Q: The target is the acid stress protein IbaG from Betaproteobacteria: MTAEQLRSLIAAGLPCEHLDVSGDGRHWYATVVSPAFEGKRPVQRHQMVYATLGQRLHTDEVHALSMKTLTPAEWRAQAESARG

The starting binder is an antibody Fv: VH: QVQLVQSGAEVKKPGASVKVSCKASGYIFGLNDMNWMRQAPGQGLEWMGWIDELVGKATYADKFQGRVTFTLDTSISTAYMELSRLRSDDTAVYYCARTGEGKTVGGLPYWGQGTLVTVSS VL: DVVMTQSPLSLPVTLGQPASISCRSSQSLLSDGGFTNLHWYLQKPGQSPQLLIYLVSNRASGVPDRFSGSGSGTDFTLKISRVEAEDVGVYYCMQKLHTPDTFGQGTKLEIK

The two are predicted to dock like this:
Amino acid sequence: MTAEQLRSLIAAGLPCEHLDVSGDGRHWYATVVSPAFEGKRPVQRHQMVYATLGQRLHTDEVHALSMKTLTPAEWRAQAESARG
Amino acid sequence: QVQLVQSGAEVKKPGASVKVSCKASGYIFGLNDMNWMRQAPGQGLEWMGWIDELVGKATYADKFQGRVTFTLDTSISTAYMELSRLRSDDTAVYYCARTGEGKTVGGLPYWGQGTLVTVSS
Amino acid sequence: DVVMTQSPLSLPVTLGQPASISCRSSQSLLSDGGFTNLHWYLQKPGQSPQLLIYLVSNRASGVPDRFSGSGSGTDFTLKISRVEAEDVGVYYCMQKLHTPDTFGQGTKLEIK
């Protein structure tokens, strides 16, 4: 599994305004920005992302995945705070 | 390894407030729900609410609305629960617990050791 | 609020015998992601609760295979194939989909 393969799986299963995936093959990091997250708690958002992986969730192909899961509004708010 | 270490036991009088800390280590703080529960002596578990570690938004069970506040200090990976206007029936062990990642998505695999708060009338 | 109803509330069991605990939810626990958000915890005497089974049927890390979970819809079951002394404690089912998150009343397992 490569970062681009993982990114492609997520993008195919979830509408994303922004999607960044990185990792070393064992530990993965994602920033997922989707309007589908509106009204969802973080655990629900994580489950939506994991649903895009299908059977791979039950294997060790995705050993550890750290995710930021944001609505577009939350993403824009964080970008404005970073500018200070 | 993920660990949640809570502040020590407290004894309070009715009408006072208590603030319990929950310090996280062994994971990237800011990506999950931090949940708070309590357990009165000899009783079952009661959910108090949760805080989104990323955006800092808290949701409280109706029973505690107006008396409880969840906060974060991300610089030290610590969550706080403050309960005000204490009553004797607030005597309980208070727990923090974090949601899981990967195969444990949706469960609470990580629990603090608990903080006994005693409210003596 | 989603009501979680456990049965029995007290469960005396002979060592080596099977045990079964029922949990019923007042609403479906299926999320948009296709996961059923029903979890089981064991609280051993004097300890914090520990995750035993997550998402109906998955054993948490370090949980022996004598523990199994099953169910669908609103009816769920935790089974212990052969009870050991270390299994003593209070078992809770929990839903973590609908706010507020709710626990069952607990089932106290004791060796008789």

Where do they meet?

A: The structures and binding changes here are all computed, not measured. Numbering runs sequentially along each chain, without an antibody scheme.

Target Arg41 forms salt bridges with heavy-chain Asp33 and light-chain Asp101, while heavy-chain Trp50 rests against it and target Pro42. The helix that follows presents target Gln44, Gln47 and Tyr50 to the light-chain loops and CDR-H3. Heavy-chain Leu31 and Leu54 lie along the target strand from Ser66 to Leu70.

Q: The first trial is light-chain N37S+L97Y. Does binding rise?

A: No, predicted binding falls sharply. Light-chain Asn37 hydrogen-bonds to target Gln47, and light-chain Leu97 sits against target Gln44. The variant has no reliable pose. Serine may be too short for that bond, or tyrosine too bulky, but the trial cannot separate the two.

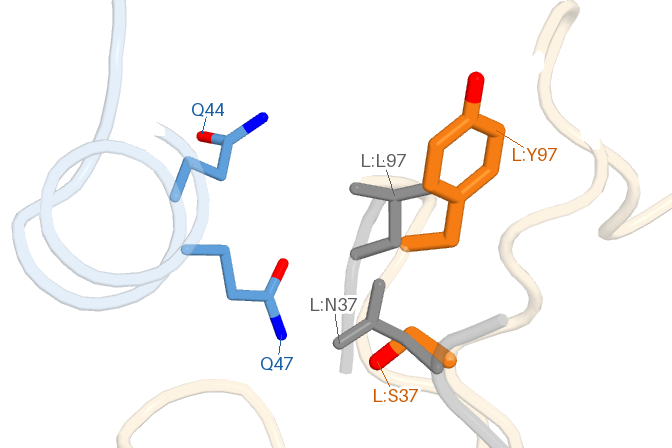
Light-chain N37S+L97Y overlaid on the earlier pose near target Gln44 and Gln47, with old side chains gray, new ones orange and target residues blue. Throughout, dashed lines are the polar contacts of just the one model drawn; the description keeps to bonds found in a majority of the models.

Q: Does the heavy-chain G106I variant bind more tightly than the incumbent, still the starting design?

A: No, it is predicted to bind less tightly. This CDR-H3 glycine only grazes target Val43 and Gln47, and the isoleucine cannot be placed with confidence. A branched side chain may crowd the helix or restrict the loop.

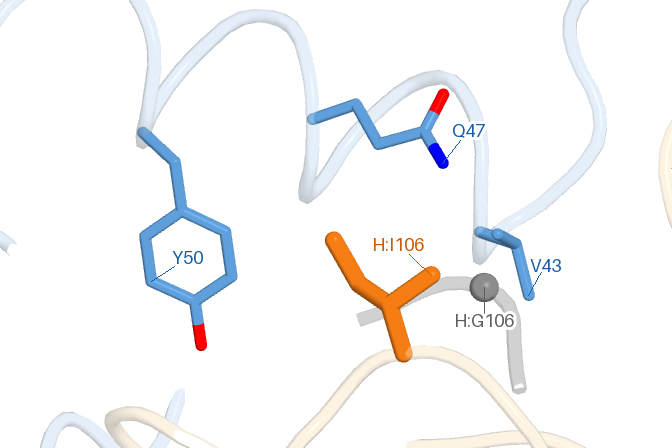
Heavy-chain G106I with target Val43, Gln47 and Tyr50.

Q: Does heavy-chain T104L hurt or help?

A: Neither, in the model. Both threonine and leucine lack a lasting target contact at this CDR-H3 position, so the added hydrophobic surface probably goes unused. The incumbent stays.

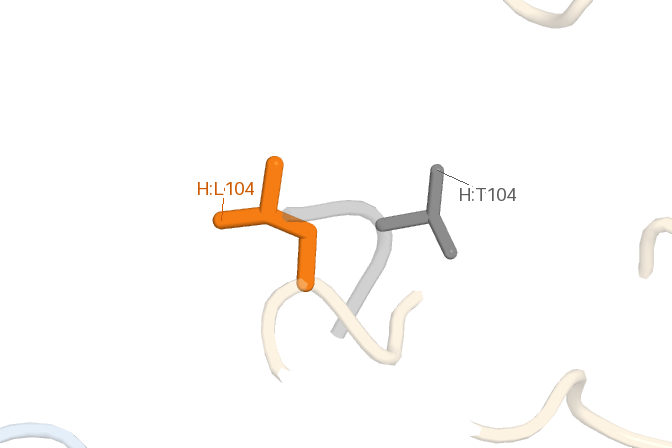
Heavy-chain T104L, with no target residue near enough to draw.

Q: How does light-chain K96Q change binding?

A: It greatly boosts predicted binding, and the variant becomes the incumbent. The CDR-L3 lysine holds a positive charge close to target Arg41, whereas neutral glutamine just brushes target Arg41, Val43 and Gln44. Relief of repulsion is the likely reason.

The surroundings adjust too. Heavy-chain Asp33 gains a hydrogen bond to the backbone of target Val43, heavy-chain Asn35 bonds to target Arg41, and heavy-chain Thr99 settles against that valine. Light-chain Phe35 and Leu97 lose their packing with target Leu57 and Gln44, respectively.

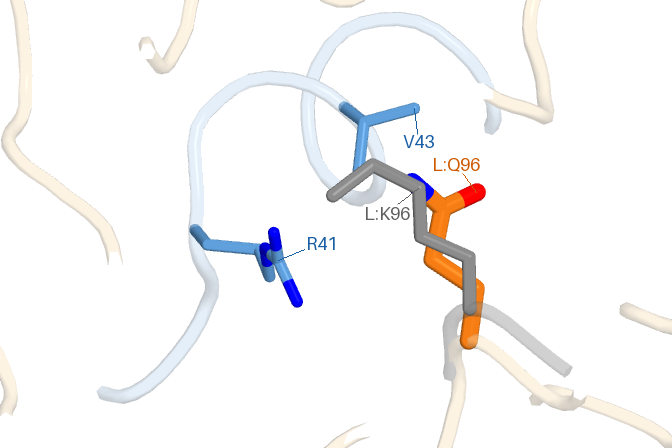
Light-chain K96Q with target Arg41 and Val43.

Q: Could heavy-chain I28P give a tighter hold?

A: No, the computed hold stays similar. The CDR-H1 isoleucine skims target Tyr29 and Ser66, and proline makes no persistent contact. That fringe seems to contribute little, and the substitution is not kept.

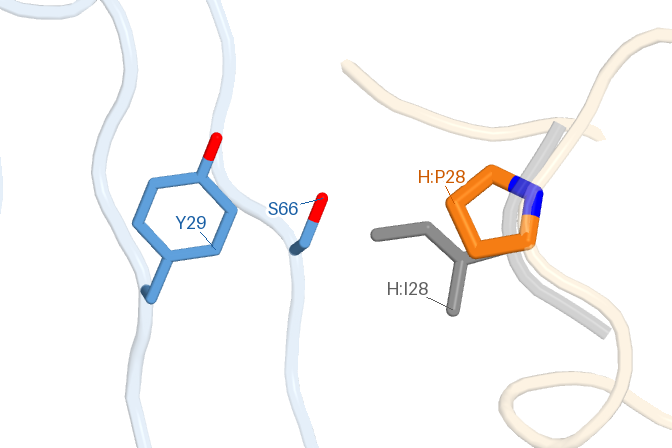
Heavy-chain I28P with target Tyr29 and Ser66.

Q: Should I expect heavy-chain D33F to boost binding?

A: No, expect a steep decline. This CDR-H1 aspartate pairs with target Arg41, touches target Pro42 and hydrogen-bonds to the backbone of target Val43. The variant's pose is uncertain, but a phenyl ring can supply neither the charge nor that hydrogen bond.

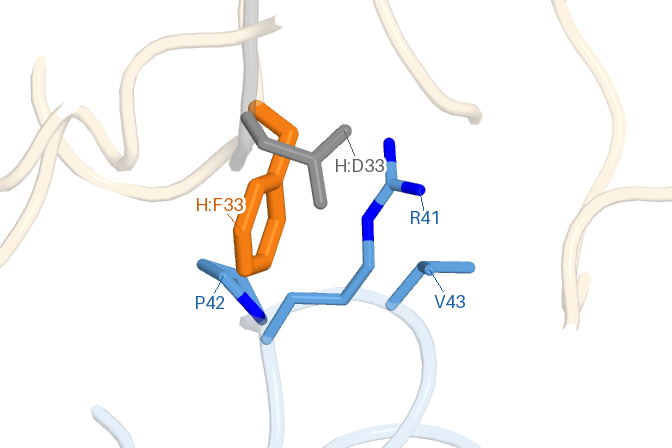
Heavy-chain D33F overlaid on the earlier pose, with target Arg41, Pro42 and Val43.

Q: Does binding rise after heavy-chain D33M+W50F?

A: No, predicted binding drops a long way, and no dependable pose emerges. Methionine removes the charge facing target Arg41, and phenylalanine offers a smaller ring where the CDR-H2 tryptophan covers target Arg41 and Pro42. Losing the acid could suffice, so the effect of W50F alone is unknown.

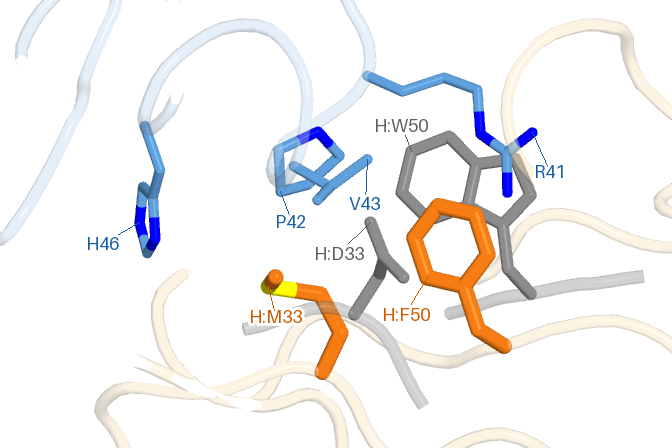
Heavy-chain D33M+W50F with target Arg41, Pro42, Val43 and His46.

Q: Does the heavy-chain G102Y variant bind more tightly than the incumbent?

A: No, about as tightly, by prediction. The CDR-H3 glycine hydrogen-bonds through its backbone to target Tyr50. Tyrosine gives up that bond and spreads over a largely hydrophobic target patch including Tyr50, Leu53, Leu57, Val62 and Leu65. Gain and loss may cancel, and glycine stays.

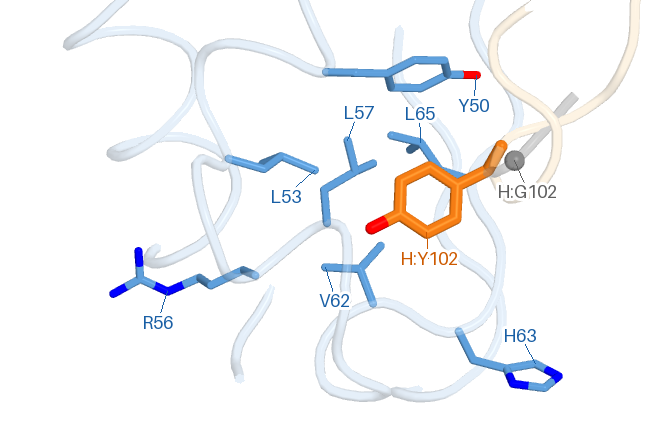
Heavy-chain G102Y with target residues including Tyr50, Leu53, Leu57, Val62 and Leu65.

Q: Does heavy-chain D33G hurt or help?

A: It hurts predicted binding badly. Glycine loses the aspartate's contacts with target Arg41, Pro42 and Val43. Heavy-chain Asp52 also leaves target Pro42, and heavy-chain Leu31 loses its backbone bond to target His46. Reshuffled contacts at target Gln44 and a new backbone bond from heavy-chain Leu54 to target Gln78 do not compensate. Since glycine adds no bulk, the missing carboxylate looks like the common problem at this position.

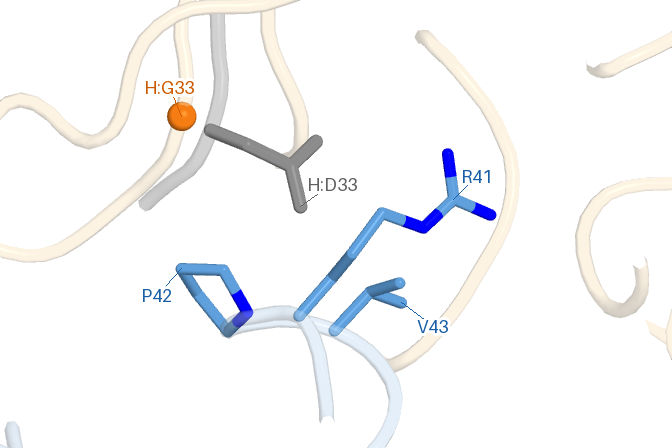
Heavy-chain D33G with target Arg41, Pro42 and Val43.

Q: What does heavy-chain D33K do to binding?

A: It severely erodes modelled binding. The variant cannot be positioned reliably, but swapping the acid for a positive charge presumably turns attraction to target Arg41 into repulsion.

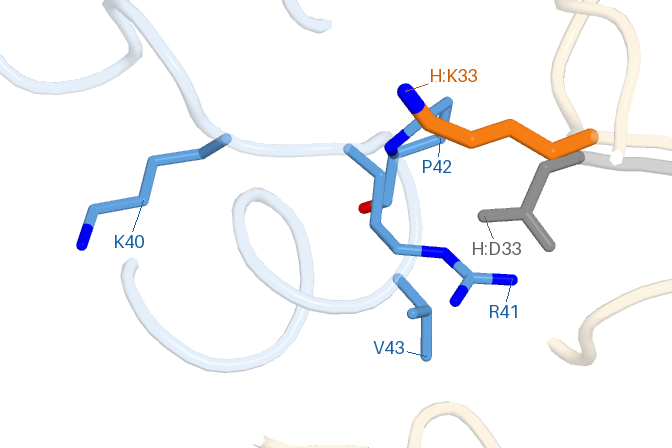
Heavy-chain D33K overlaid on the earlier pose, with target Lys40, Arg41, Pro42 and Val43.

Q: Could heavy-chain G102N tighten the hold?

A: No, the predicted hold is much the same. Asparagine keeps the backbone bond to target Tyr50, meets target Ala64 and hydrogen-bonds to the backbone of target Leu65. The contacts do not explain why these additions bring no gain. The incumbent still carries only light-chain K96Q.

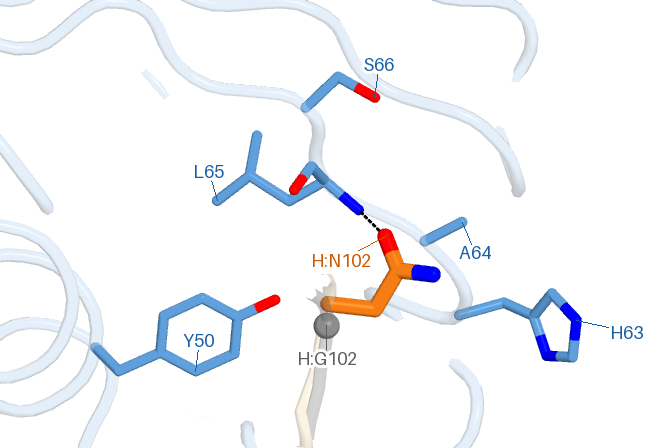
Heavy-chain G102N with target Tyr50, His63, Ala64, Leu65 and Ser66.

Q: Should I expect a boost from light-chain N37G?

A: No, expect a decline. Glycine loses this CDR-L1 asparagine's hydrogen bond to target Gln47, and the bond between heavy-chain Asp33 and the target Val43 backbone disappears too. The asparagine may help seat the helix, which would also fit the first trial.

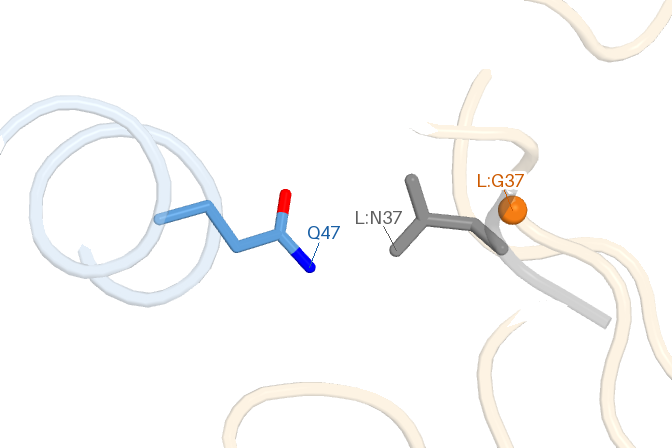
Light-chain N37G with target Gln47.

Q: Does binding rise with light-chain G33Y?

A: Yes, predicted binding rises, and this substitution joins light-chain K96Q in the incumbent. The CDR-L1 glycine hardly reaches target Ala51. Tyrosine lies against target Gln44, Gln47 and Met48 and hydrogen-bonds to that same Gln47. A broad ring with a polar tip plausibly suits this helix face of amides and methionine.

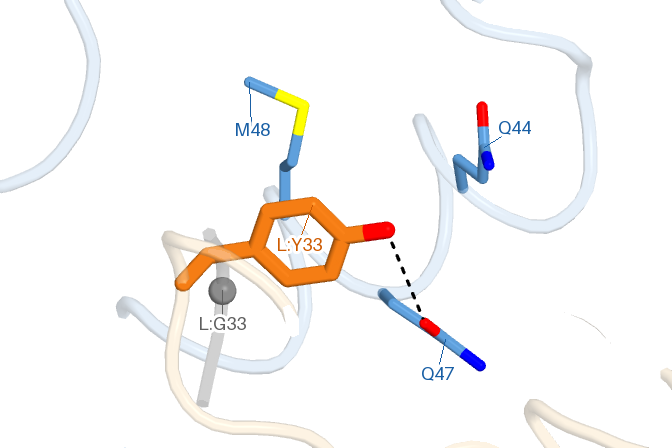
Light-chain G33Y with target Gln44, Gln47 and Met48.

Q: Does the heavy-chain V105I variant bind more tightly than this incumbent?

A: No, it is modelled to bind about as tightly. Like the CDR-H3 valine, isoleucine rests on target Tyr50 and bonds through its backbone to target Gln47. Packing against that glutamine is lost, as is the glutamine's hydrogen bond with light-chain Tyr33. The extra carbon brings no apparent benefit, so valine stays.

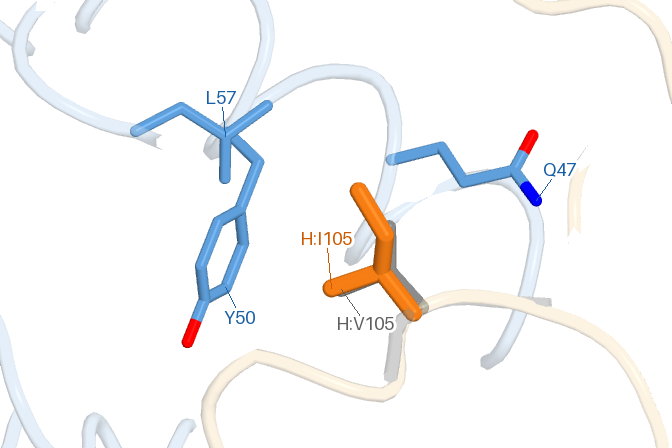
Heavy-chain V105I with target Gln47, Tyr50 and Leu57.

Q: Does heavy-chain D33E+T99P hurt or help?

A: It helps predicted binding, and both substitutions are kept. Glutamate preserves the aspartate's salt bridge to target Arg41, its contact with target Pro42 and its bond to the target Val43 backbone, and adds packing against that valine. Proline in CDR-H3 touches the same valine, as threonine does. The salt bridge between light-chain Asp32 and target Lys40, seen in the starting design, also returns. The longer acid may fit more snugly, or proline may stiffen the loop, but neither is tested alone.

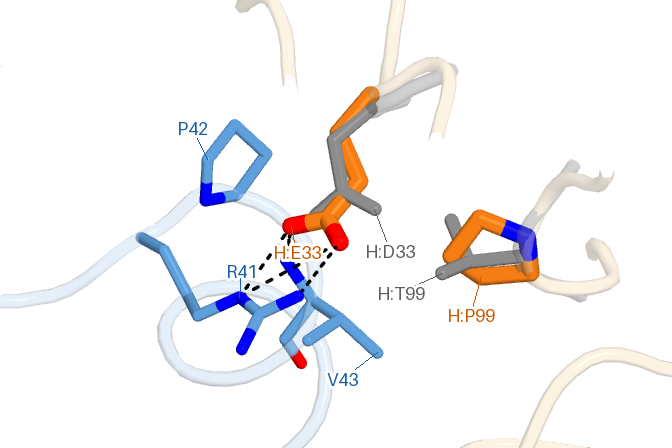
Heavy-chain D33E+T99P with target Arg41, Pro42 and Val43.

Q: Which design is best overall?

A: The one with light-chain G33Y+K96Q and heavy-chain D33E+T99P. Its interface is confidently modelled, and it is predicted to bind far better than the start.

Its sequence is: VH: QVQLVQSGAEVKKPGASVKVSCKASGYIFGLNEMNWMRQAPGQGLEWMGWIDELVGKATYADKFQGRVTFTLDTSISTAYMELSRLRSDDTAVYYCARPGEGKTVGGLPYWGQGTLVTVSS VL: DVVMTQSPLSLPVTLGQPASISCRSSQSLLSDYGFTNLHWYLQKPGQSPQLLIYLVSNRASGVPDRFSGSGSGTDFTLKISRVEAEDVGVYYCMQQLHTPDTFGQGTKLEIK

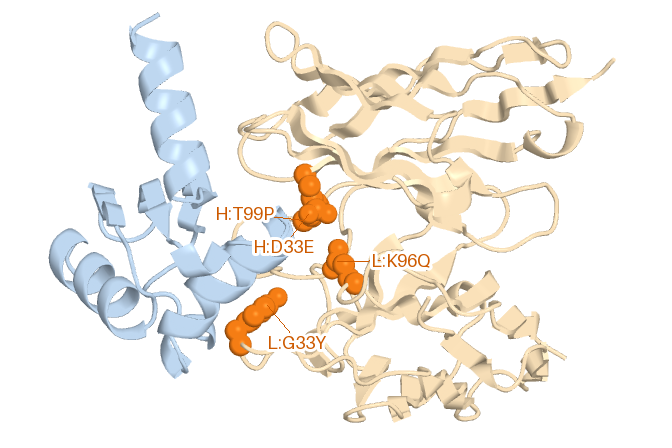
The final complex, with the target pale blue, the binder pale orange and side chains that differ from the start as orange spheres.

Q: What does this target want from a binder?

A: Above all, the predictions favor charge complementarity around target Arg41: an acid at heavy-chain position 33 and neutral glutamine over lysine at light-chain position 96. Heavy-chain Glu33 with Pro99 is the best pairing tried. Heavy-chain Asn35 and Trp50 and light-chain Asp101 also engage the arginine, though their individual worth is untested.

On the helix around target Gln47, they favor a hydrogen-bonding asparagine at light-chain position 37, tyrosine at light-chain position 33 and glycine over isoleucine at heavy-chain position 106.

They disfavor removing or reversing the heavy-chain acid, or stripping away that light-chain asparagine. The substitutions tried at heavy-chain positions 28, 102, 104 and 105 change little, even where they add contacts.